# Designing an antibody Fv against a bacterial methyltransferase DNA-binding domain

This site asks a binder to cover exposed aromatic and aliphatic side chains, accommodate several arginines, and hydrogen bond to a glycine-rich loop that offers mostly backbone. The target is a bacterial methylated-DNA-[protein]-cysteine S-methyltransferase DNA binding domain-containing protein. All structures and binding effects here are computed, not measured.

Target: MSWDPVFRLVQRIPRGRVLTYGALAKALRLPGGARSAGRAMAATPSGKGIPWHRVVGEHGKILIREPYASLQRRLLESEGITIIESRADLKRHLWKPSKKSPPKYRTPKKRIQR

Starting Fv: VH: QVQLQESGPGLVKPSETLSLTCTVSGGPLLDVNIASGWIRQPPGKGLEWIGSIFDVDFSHYNPSLKSRVTISVDTSKNQFSLKMNSMTAADTAVYYCARAHIIVGVVGGGHSGAYIEYWGQGTLVTVSS VL: QSALTQPPSVSGAPGQRVAISCTGSSAGIFDGFNDHWYQQLPRTAPKLLIYGNSNRPSGVPDRFSGSQSGTSASLVITGLQPEDEADYFCQSEDSRLNAVVFGTGTKVTVL

Numbering is sequential along each chain. Binder residues are marked heavy-chain or light-chain, and unmarked residues belong to the target. Each round modifies the incumbent, the best design so far, and is compared with it.

## Heavy-chain F54L + light-chain F33S

Heavy-chain F54, in CDR-H2, rests on target P67, Y68 and L71, and light-chain F33, in CDR-L1, on R65 and Y68. In a word, the prediction is neutral, and the incumbent stays. Leucine keeps Y68 and L71 while serine loses contact, so neither ring seems essential.

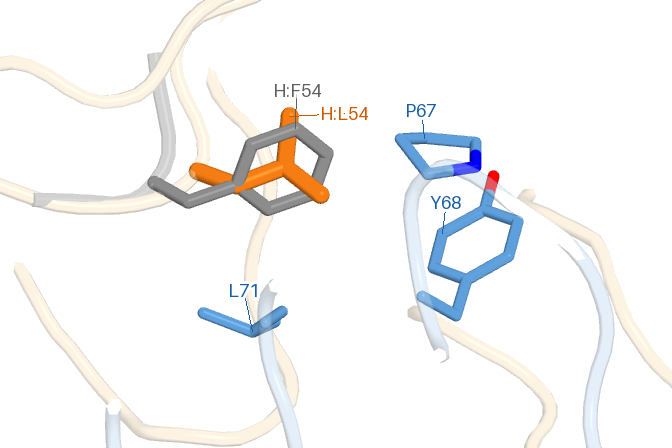
Heavy-chain F54L by target P67, Y68 and L71, with the old side chain gray, the new one orange and target residues blue. These views use one predicted model apiece and draw its polar contacts as dashes; the text follows the consensus of the predictions, so the two can differ.

## Heavy-chain N33H + light-chain F33Y

Heavy-chain N33, in CDR-H1, hydrogen bonds to the backbone of target G49 and I50, and light-chain F33 touches R65 and Y68. This variant is predicted to bind about equally and is not kept. Histidine retains the I50 bond and reaches T44 and W52. Tyrosine trades Y68 for a bond to the E66 backbone, so gains and losses may cancel.

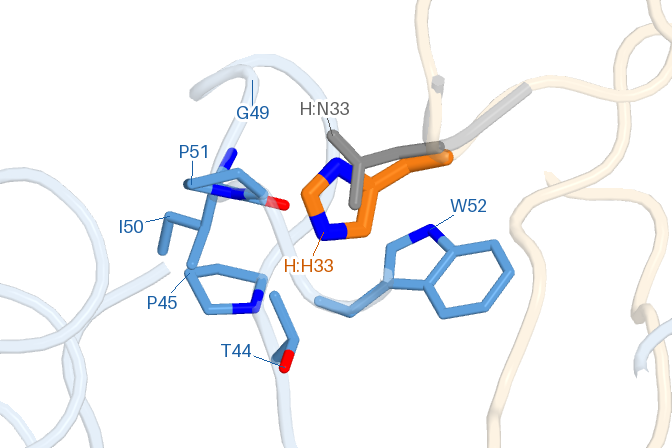
Heavy-chain N33H by target T44, G49, I50 and W52.

## Heavy-chain F58L + V104D

Heavy-chain F58 covers target S70, L71 and R74, while heavy-chain V104, in CDR-H3, sits against W52 and I64. The computed effect on binding is unfavorable. Leucine gives up S70. Aspartate hydrogen bonds to Y21, but placing a charge against W52 and I64 probably costs more in desolvation than that repays.

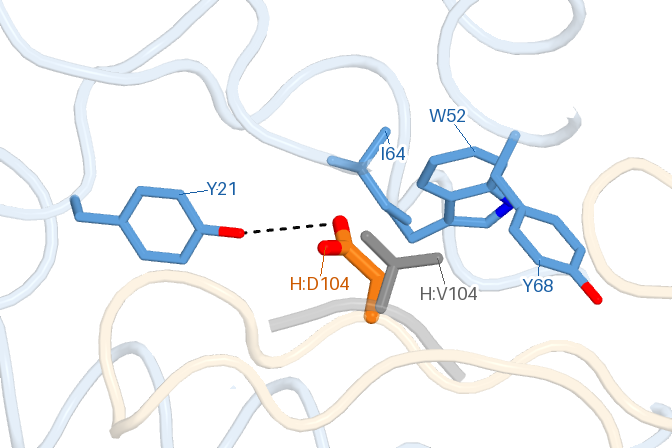
Heavy-chain V104D by target Y21, W52, I64 and Y68.

## Light-chain D31G + F33Y

Light-chain D31 makes a salt bridge and a backbone hydrogen bond with target R65, which light-chain F33 also touches. With both substitutions, binding is expected to be better, and this becomes the incumbent. Glycine forfeits the salt bridge, while tyrosine lies against R65 and bonds to the E66 backbone. The tyrosine brought no gain alongside heavy-chain N33H, so the glycine or the pairing may be what matters.

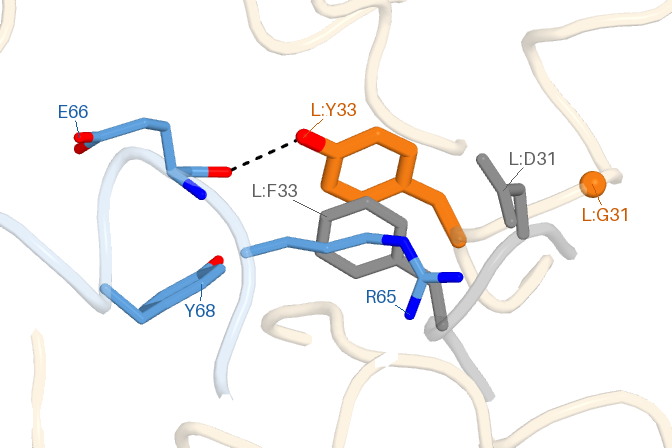
Light-chain D31G + F33Y by target R65, E66 and Y68.

## Heavy-chain D31K + G113S

Heavy-chain D31 touches target G47 and bonds to the G49 backbone, and heavy-chain G113 grazes Y68. The prediction, in a word, is worse. Both new residues make only marginal contact, and the Fv shifts. Lysine cannot accept hydrogen bonds as aspartate does, which may loosen the hold on this loop.

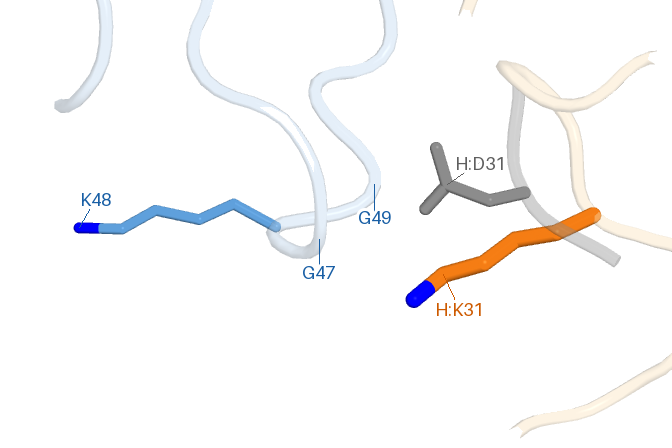
Heavy-chain D31K by target G47, K48 and G49.

## Heavy-chain G110D + S112T

In CDR-H3, heavy-chain G110 has no lasting contact and heavy-chain S112 touches target Y68. The variant is predicted to bind better, and both substitutions carry forward. Threonine, with its extra methyl, reaches I64 and R65 as well as Y68. Aspartate finds no partner yet, though its charge may suit this basic target.

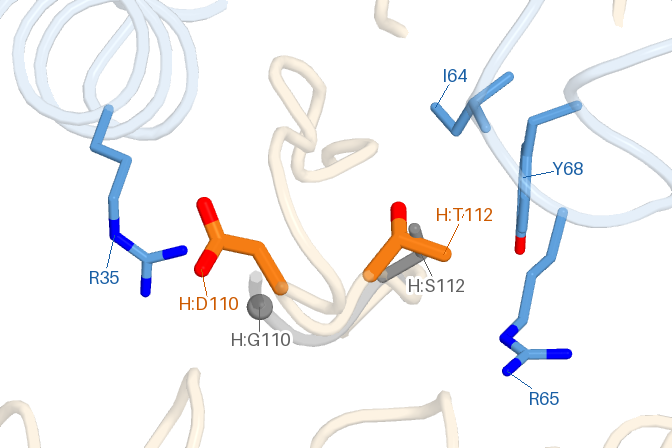
Heavy-chain G110D + S112T by target R35, I64, R65 and Y68.

## Heavy-chain N33Q + I34V + D57N + I102F

Heavy-chain N33 now bonds to the backbone of target P45 and G47. Heavy-chain I34 touches S46, heavy-chain D57 grazes R74, and heavy-chain I102 meets Y68. The modelled effect is unfavorable. Glutamine reaches G49 and I50, phenylalanine adds W52 and L71, and asparagine stays marginal. Valine loses S46 and heavy-chain D31 leaves the target loop, which may outweigh the additions.

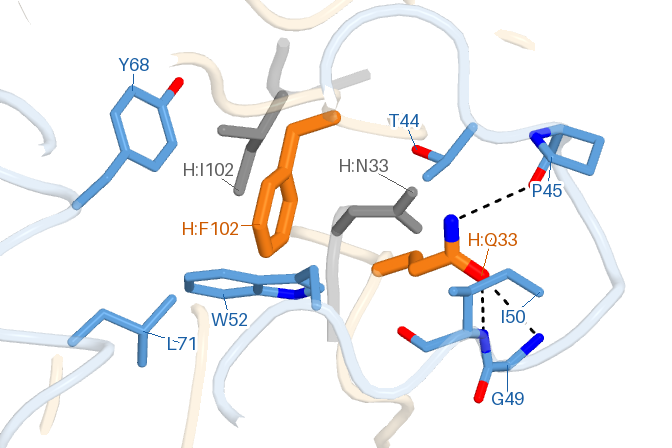
Heavy-chain N33Q + I102F by target P45, G49, I50, W52, Y68 and L71.

## Heavy-chain T112E + light-chain G31W

Heavy-chain T112 contacts target I64, R65 and Y68, and the backbone of light-chain G31 now bonds to R65. With these substitutions, predicted binding is poorer. Glutamate gains a salt bridge to R65 but loses I64, and both tryptophan and light-chain Y33 are off R65. Close fit seems to matter more here than charge pairing.

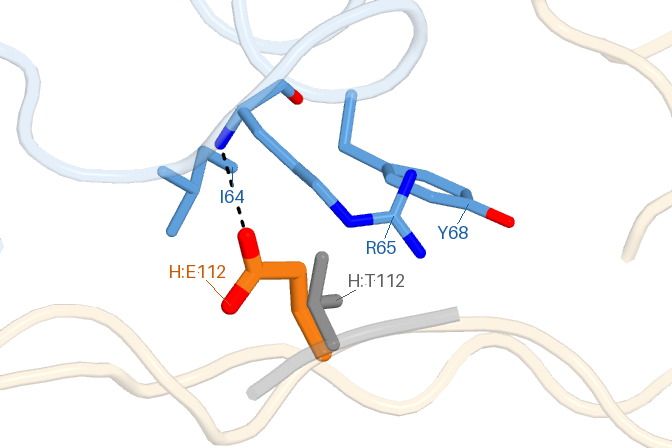
Heavy-chain T112E by target I64, R65 and Y68.

## Heavy-chain V32A + I103V + G108N + light-chain G31P

Heavy-chain V32 lies against target W52 and L75, heavy-chain I103 touches A42, and heavy-chain G108 grazes R35. Light-chain G31 bonds to R65. Summed up, the prediction is worse. Valine keeps A42 and asparagine bonds to R35, but alanine retains only a backbone bond to W52, proline loses R65, and the Fv moves. The lost nonpolar contact is one plausible cause.

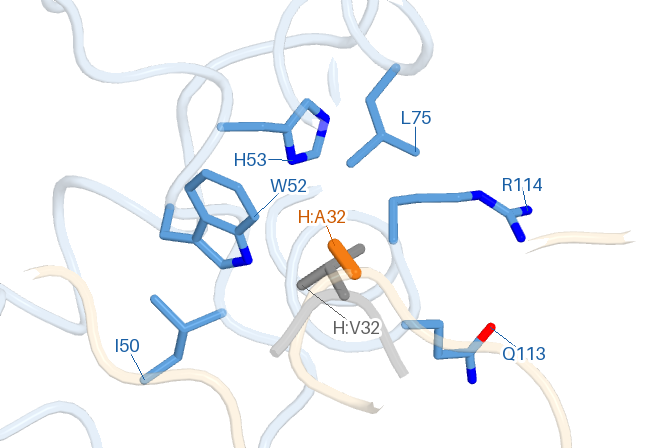
Heavy-chain V32A by target W52, H53 and L75.

## Heavy-chain I34V + D55L + G105Y + light-chain Y33H

Heavy-chain I34 touches target S46, heavy-chain D55 forms salt bridges with R74 and R114, and heavy-chain G105 skims the helix around A42. Light-chain Y33 engages R65 and E66. The variant is predicted to bind far worse. Leucine finds L71 and L75, and tyrosine meets G38, R39 and A42, but valine and histidine lose contact. Those losses and the missing salt bridges may add up.

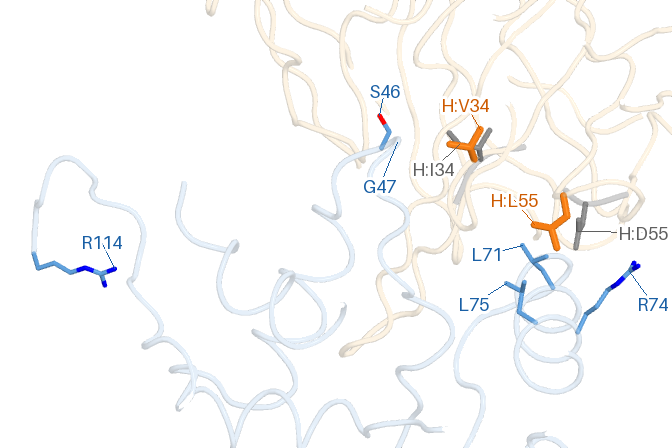
Heavy-chain D55L + I34V by target S46, L71, R74, L75 and R114.

## Heavy-chain I34Y + G108R

Heavy-chain I34 touches target S46, and heavy-chain G108 lies near R35. The computed effect is unfavorable. Tyrosine keeps S46, although heavy-chain D31 loses its loop contacts. Arginine brings a positive charge close to R35, where repulsion may contribute.

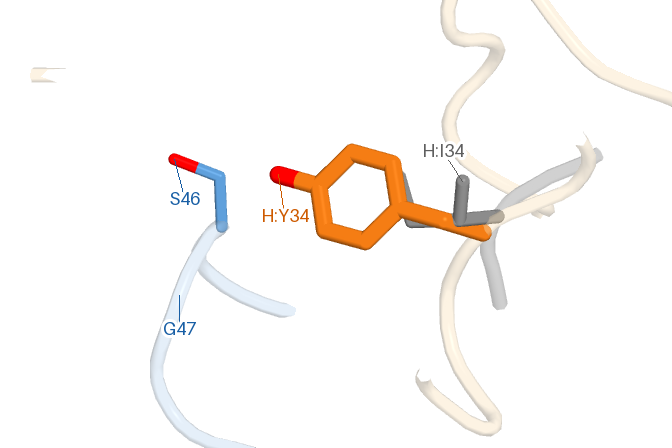
Heavy-chain I34Y by target S46 and G47.

## Heavy-chain I34N + V106K + T112Y + E117Y

Heavy-chain I34 touches target S46, to which heavy-chain E117 hydrogen bonds. Heavy-chain V106 covers L63 and I64, and heavy-chain T112 spans I64, R65 and Y68. With all four replaced, binding is expected to be far poorer. The Fv shifts, and only heavy-chain Y117 holds a firm contact, with S46. Uncovering nonpolar L63 and I64 is probably part of the cost.

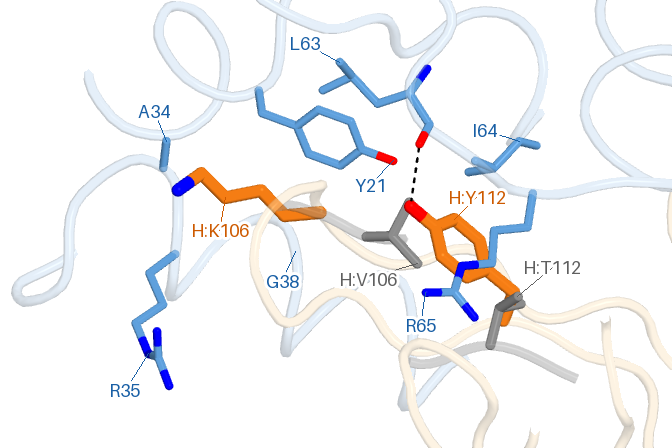
Heavy-chain V106K + T112Y by target Y21, L63, I64 and R65.

## Heavy-chain L30R + D55L + F58I + G108T

Heavy-chain L30 touches target I112, and heavy-chain D55 pairs with R74 and R114. Heavy-chain F58 covers S70, L71 and R74, and heavy-chain G108 grazes R35. In short, the prediction is far worse. Arginine loses contact, leucine and threonine are marginal, and isoleucine keeps only R74. A weaker CDR-H2 grip on the R74 helix is a likely factor.

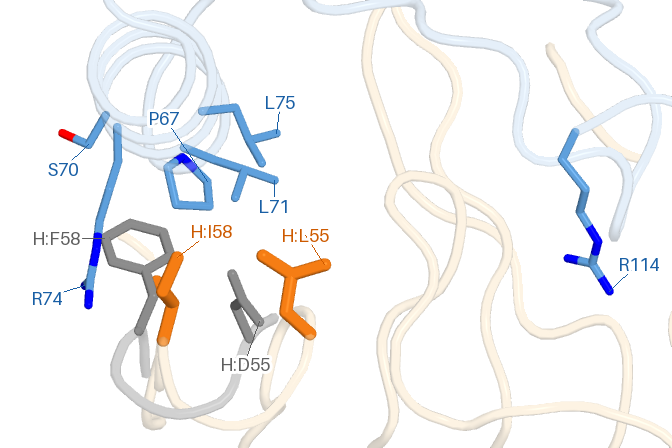
Heavy-chain F58I + D55L by target S70, L71, R74 and R114.

## Heavy-chain V32L + D57G

Heavy-chain V32 sits against target W52 and L75, and heavy-chain D57 skims R74. The variant is predicted to bind about equally, so the incumbent stays. Leucine keeps L75 and the W52 backbone bond and reaches G49, P51 and H53, while glycine stays marginal. Lost hydrogen bonds from heavy-chain D31 and E117 may offset the wider contact.

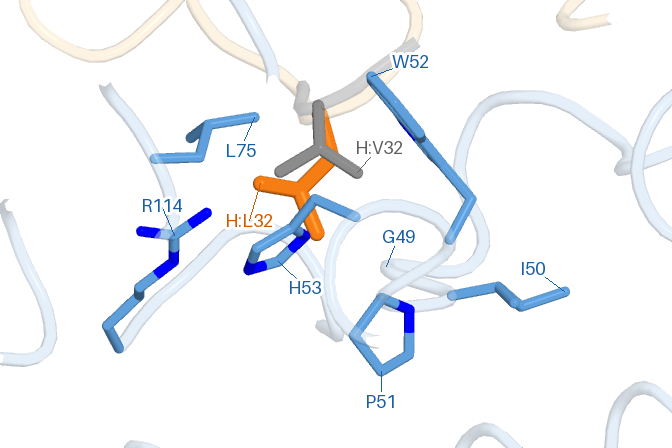
Heavy-chain V32L by target G49, P51, W52, H53 and L75.

## Heavy-chain N33F + I34T

Heavy-chain N33 bonds to the backbone of target P45 and G47, and heavy-chain I34 touches S46. The modelled effect is strongly unfavorable. Phenylalanine meets G49, I50, W52 and P108, threonine loses contact, and the Fv shifts. The ring cannot replace the amide's hydrogen bonds, which probably leaves loop backbone unsatisfied.

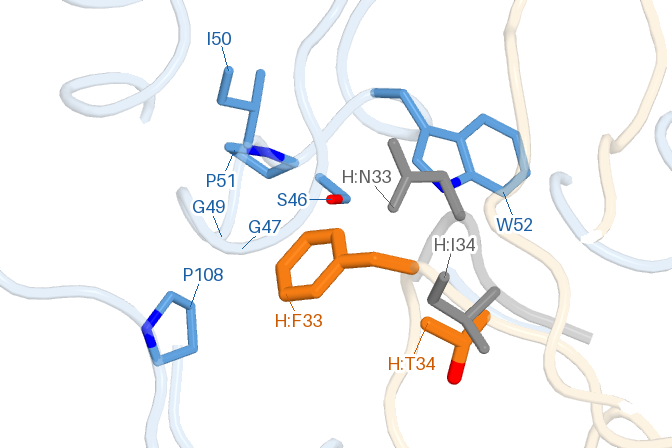
Heavy-chain N33F + I34T by target S46, G47, G49, I50 and W52.

## Heavy-chain N33T + V104I + V107F + G108E

Heavy-chain N33 bonds to target P45 and G47, and heavy-chain V104 meets A42, W52 and I64. Heavy-chain V107 covers Y21, A34, R35 and G38, and heavy-chain G108 grazes R35. With these substitutions, predicted binding is better, and all four carry forward. Threonine keeps the G47 bond, isoleucine keeps valine's partners, and phenylalanine adds L63. Glutamate stays marginal, but heavy-chain D57 gains a salt bridge to R74. Fuller nonpolar coverage may help, though no substitution can be singled out.

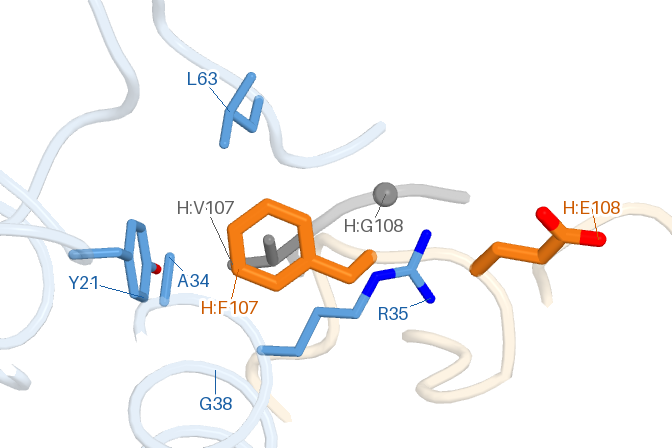
Heavy-chain V107F + G108E by target Y21, A34, R35, G38 and L63.

## Heavy-chain F54N + R99V + G105D + light-chain Y33L

Heavy-chain F54 rests on target Y68 and L71, heavy-chain R99 skims S46 and G47, and heavy-chain G105 skims A42 and I64. Light-chain Y33 engages R65 and E66. In a word, the prediction is neutral, and the incumbent stays. Asparagine keeps L71, valine makes no contact, aspartate touches A42, and leucine keeps R65. Again, neither ring appears essential.

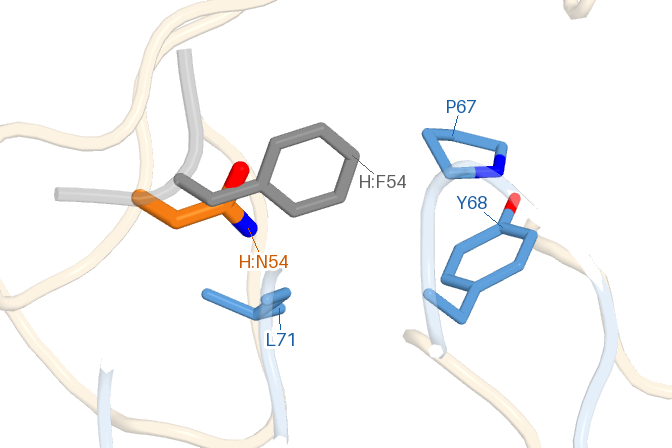
Heavy-chain F54N by target P67, Y68 and L71.

## The resulting design

The best design carries light-chain D31G + F33Y and heavy-chain N33T + V104I + V107F + G108E + G110D + S112T. It is predicted to bind far better than the start, with a confidently modelled interface.

Final Fv: VH: QVQLQESGPGLVKPSETLSLTCTVSGGPLLDVTIASGWIRQPPGKGLEWIGSIFDVDFSHYNPSLKSRVTISVDTSKNQFSLKMNSMTAADTAVYYCARAHIIIGVFEGDHTGAYIEYWGQGTLVTVSS VL: QSALTQPPSVSGAPGQRVAISCTGSSAGIFGGYNDHWYQQLPRTAPKLLIYGNSNRPSGVPDRFSGSQSGTSASLVITGLQPEDEADYFCQSEDSRLNAVVFGTGTKVTVL

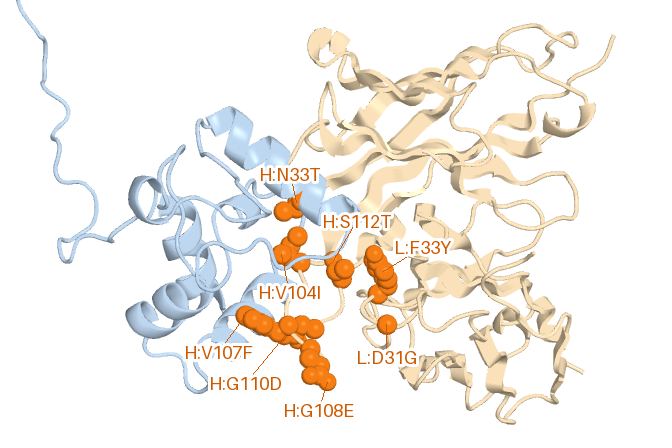
The final complex, with the target pale blue, the binder pale orange and side chains that differ from the start as orange spheres.

## What the target wants

The predictions favor nonpolar side chains at heavy-chain 104, 106 and 107, covering target W52, I64, L63 and Y21, with a compact threonine at heavy-chain 112. Along the target loop from S46 to G49, they favor heavy-chain D31, a small hydrogen-bonding residue at heavy-chain 33, and heavy-chain I34. They also favor valine or leucine at heavy-chain 32 and phenylalanine at heavy-chain 58, against the helix bearing L71 and L75.

Acidic residues suit some target arginines: in the final model, heavy-chain D57 pairs with R74 and heavy-chain D110 with R39. At R65, the predictions prefer light-chain G31 and Y33 to either salt-bridging design.

Substitutions to avoid, all judged in combinations, include charges at heavy-chain 104 or 106, basic residues at heavy-chain 31 or 108, heavy-chain N33F or D55L, and replacements of heavy-chain I34 or F58.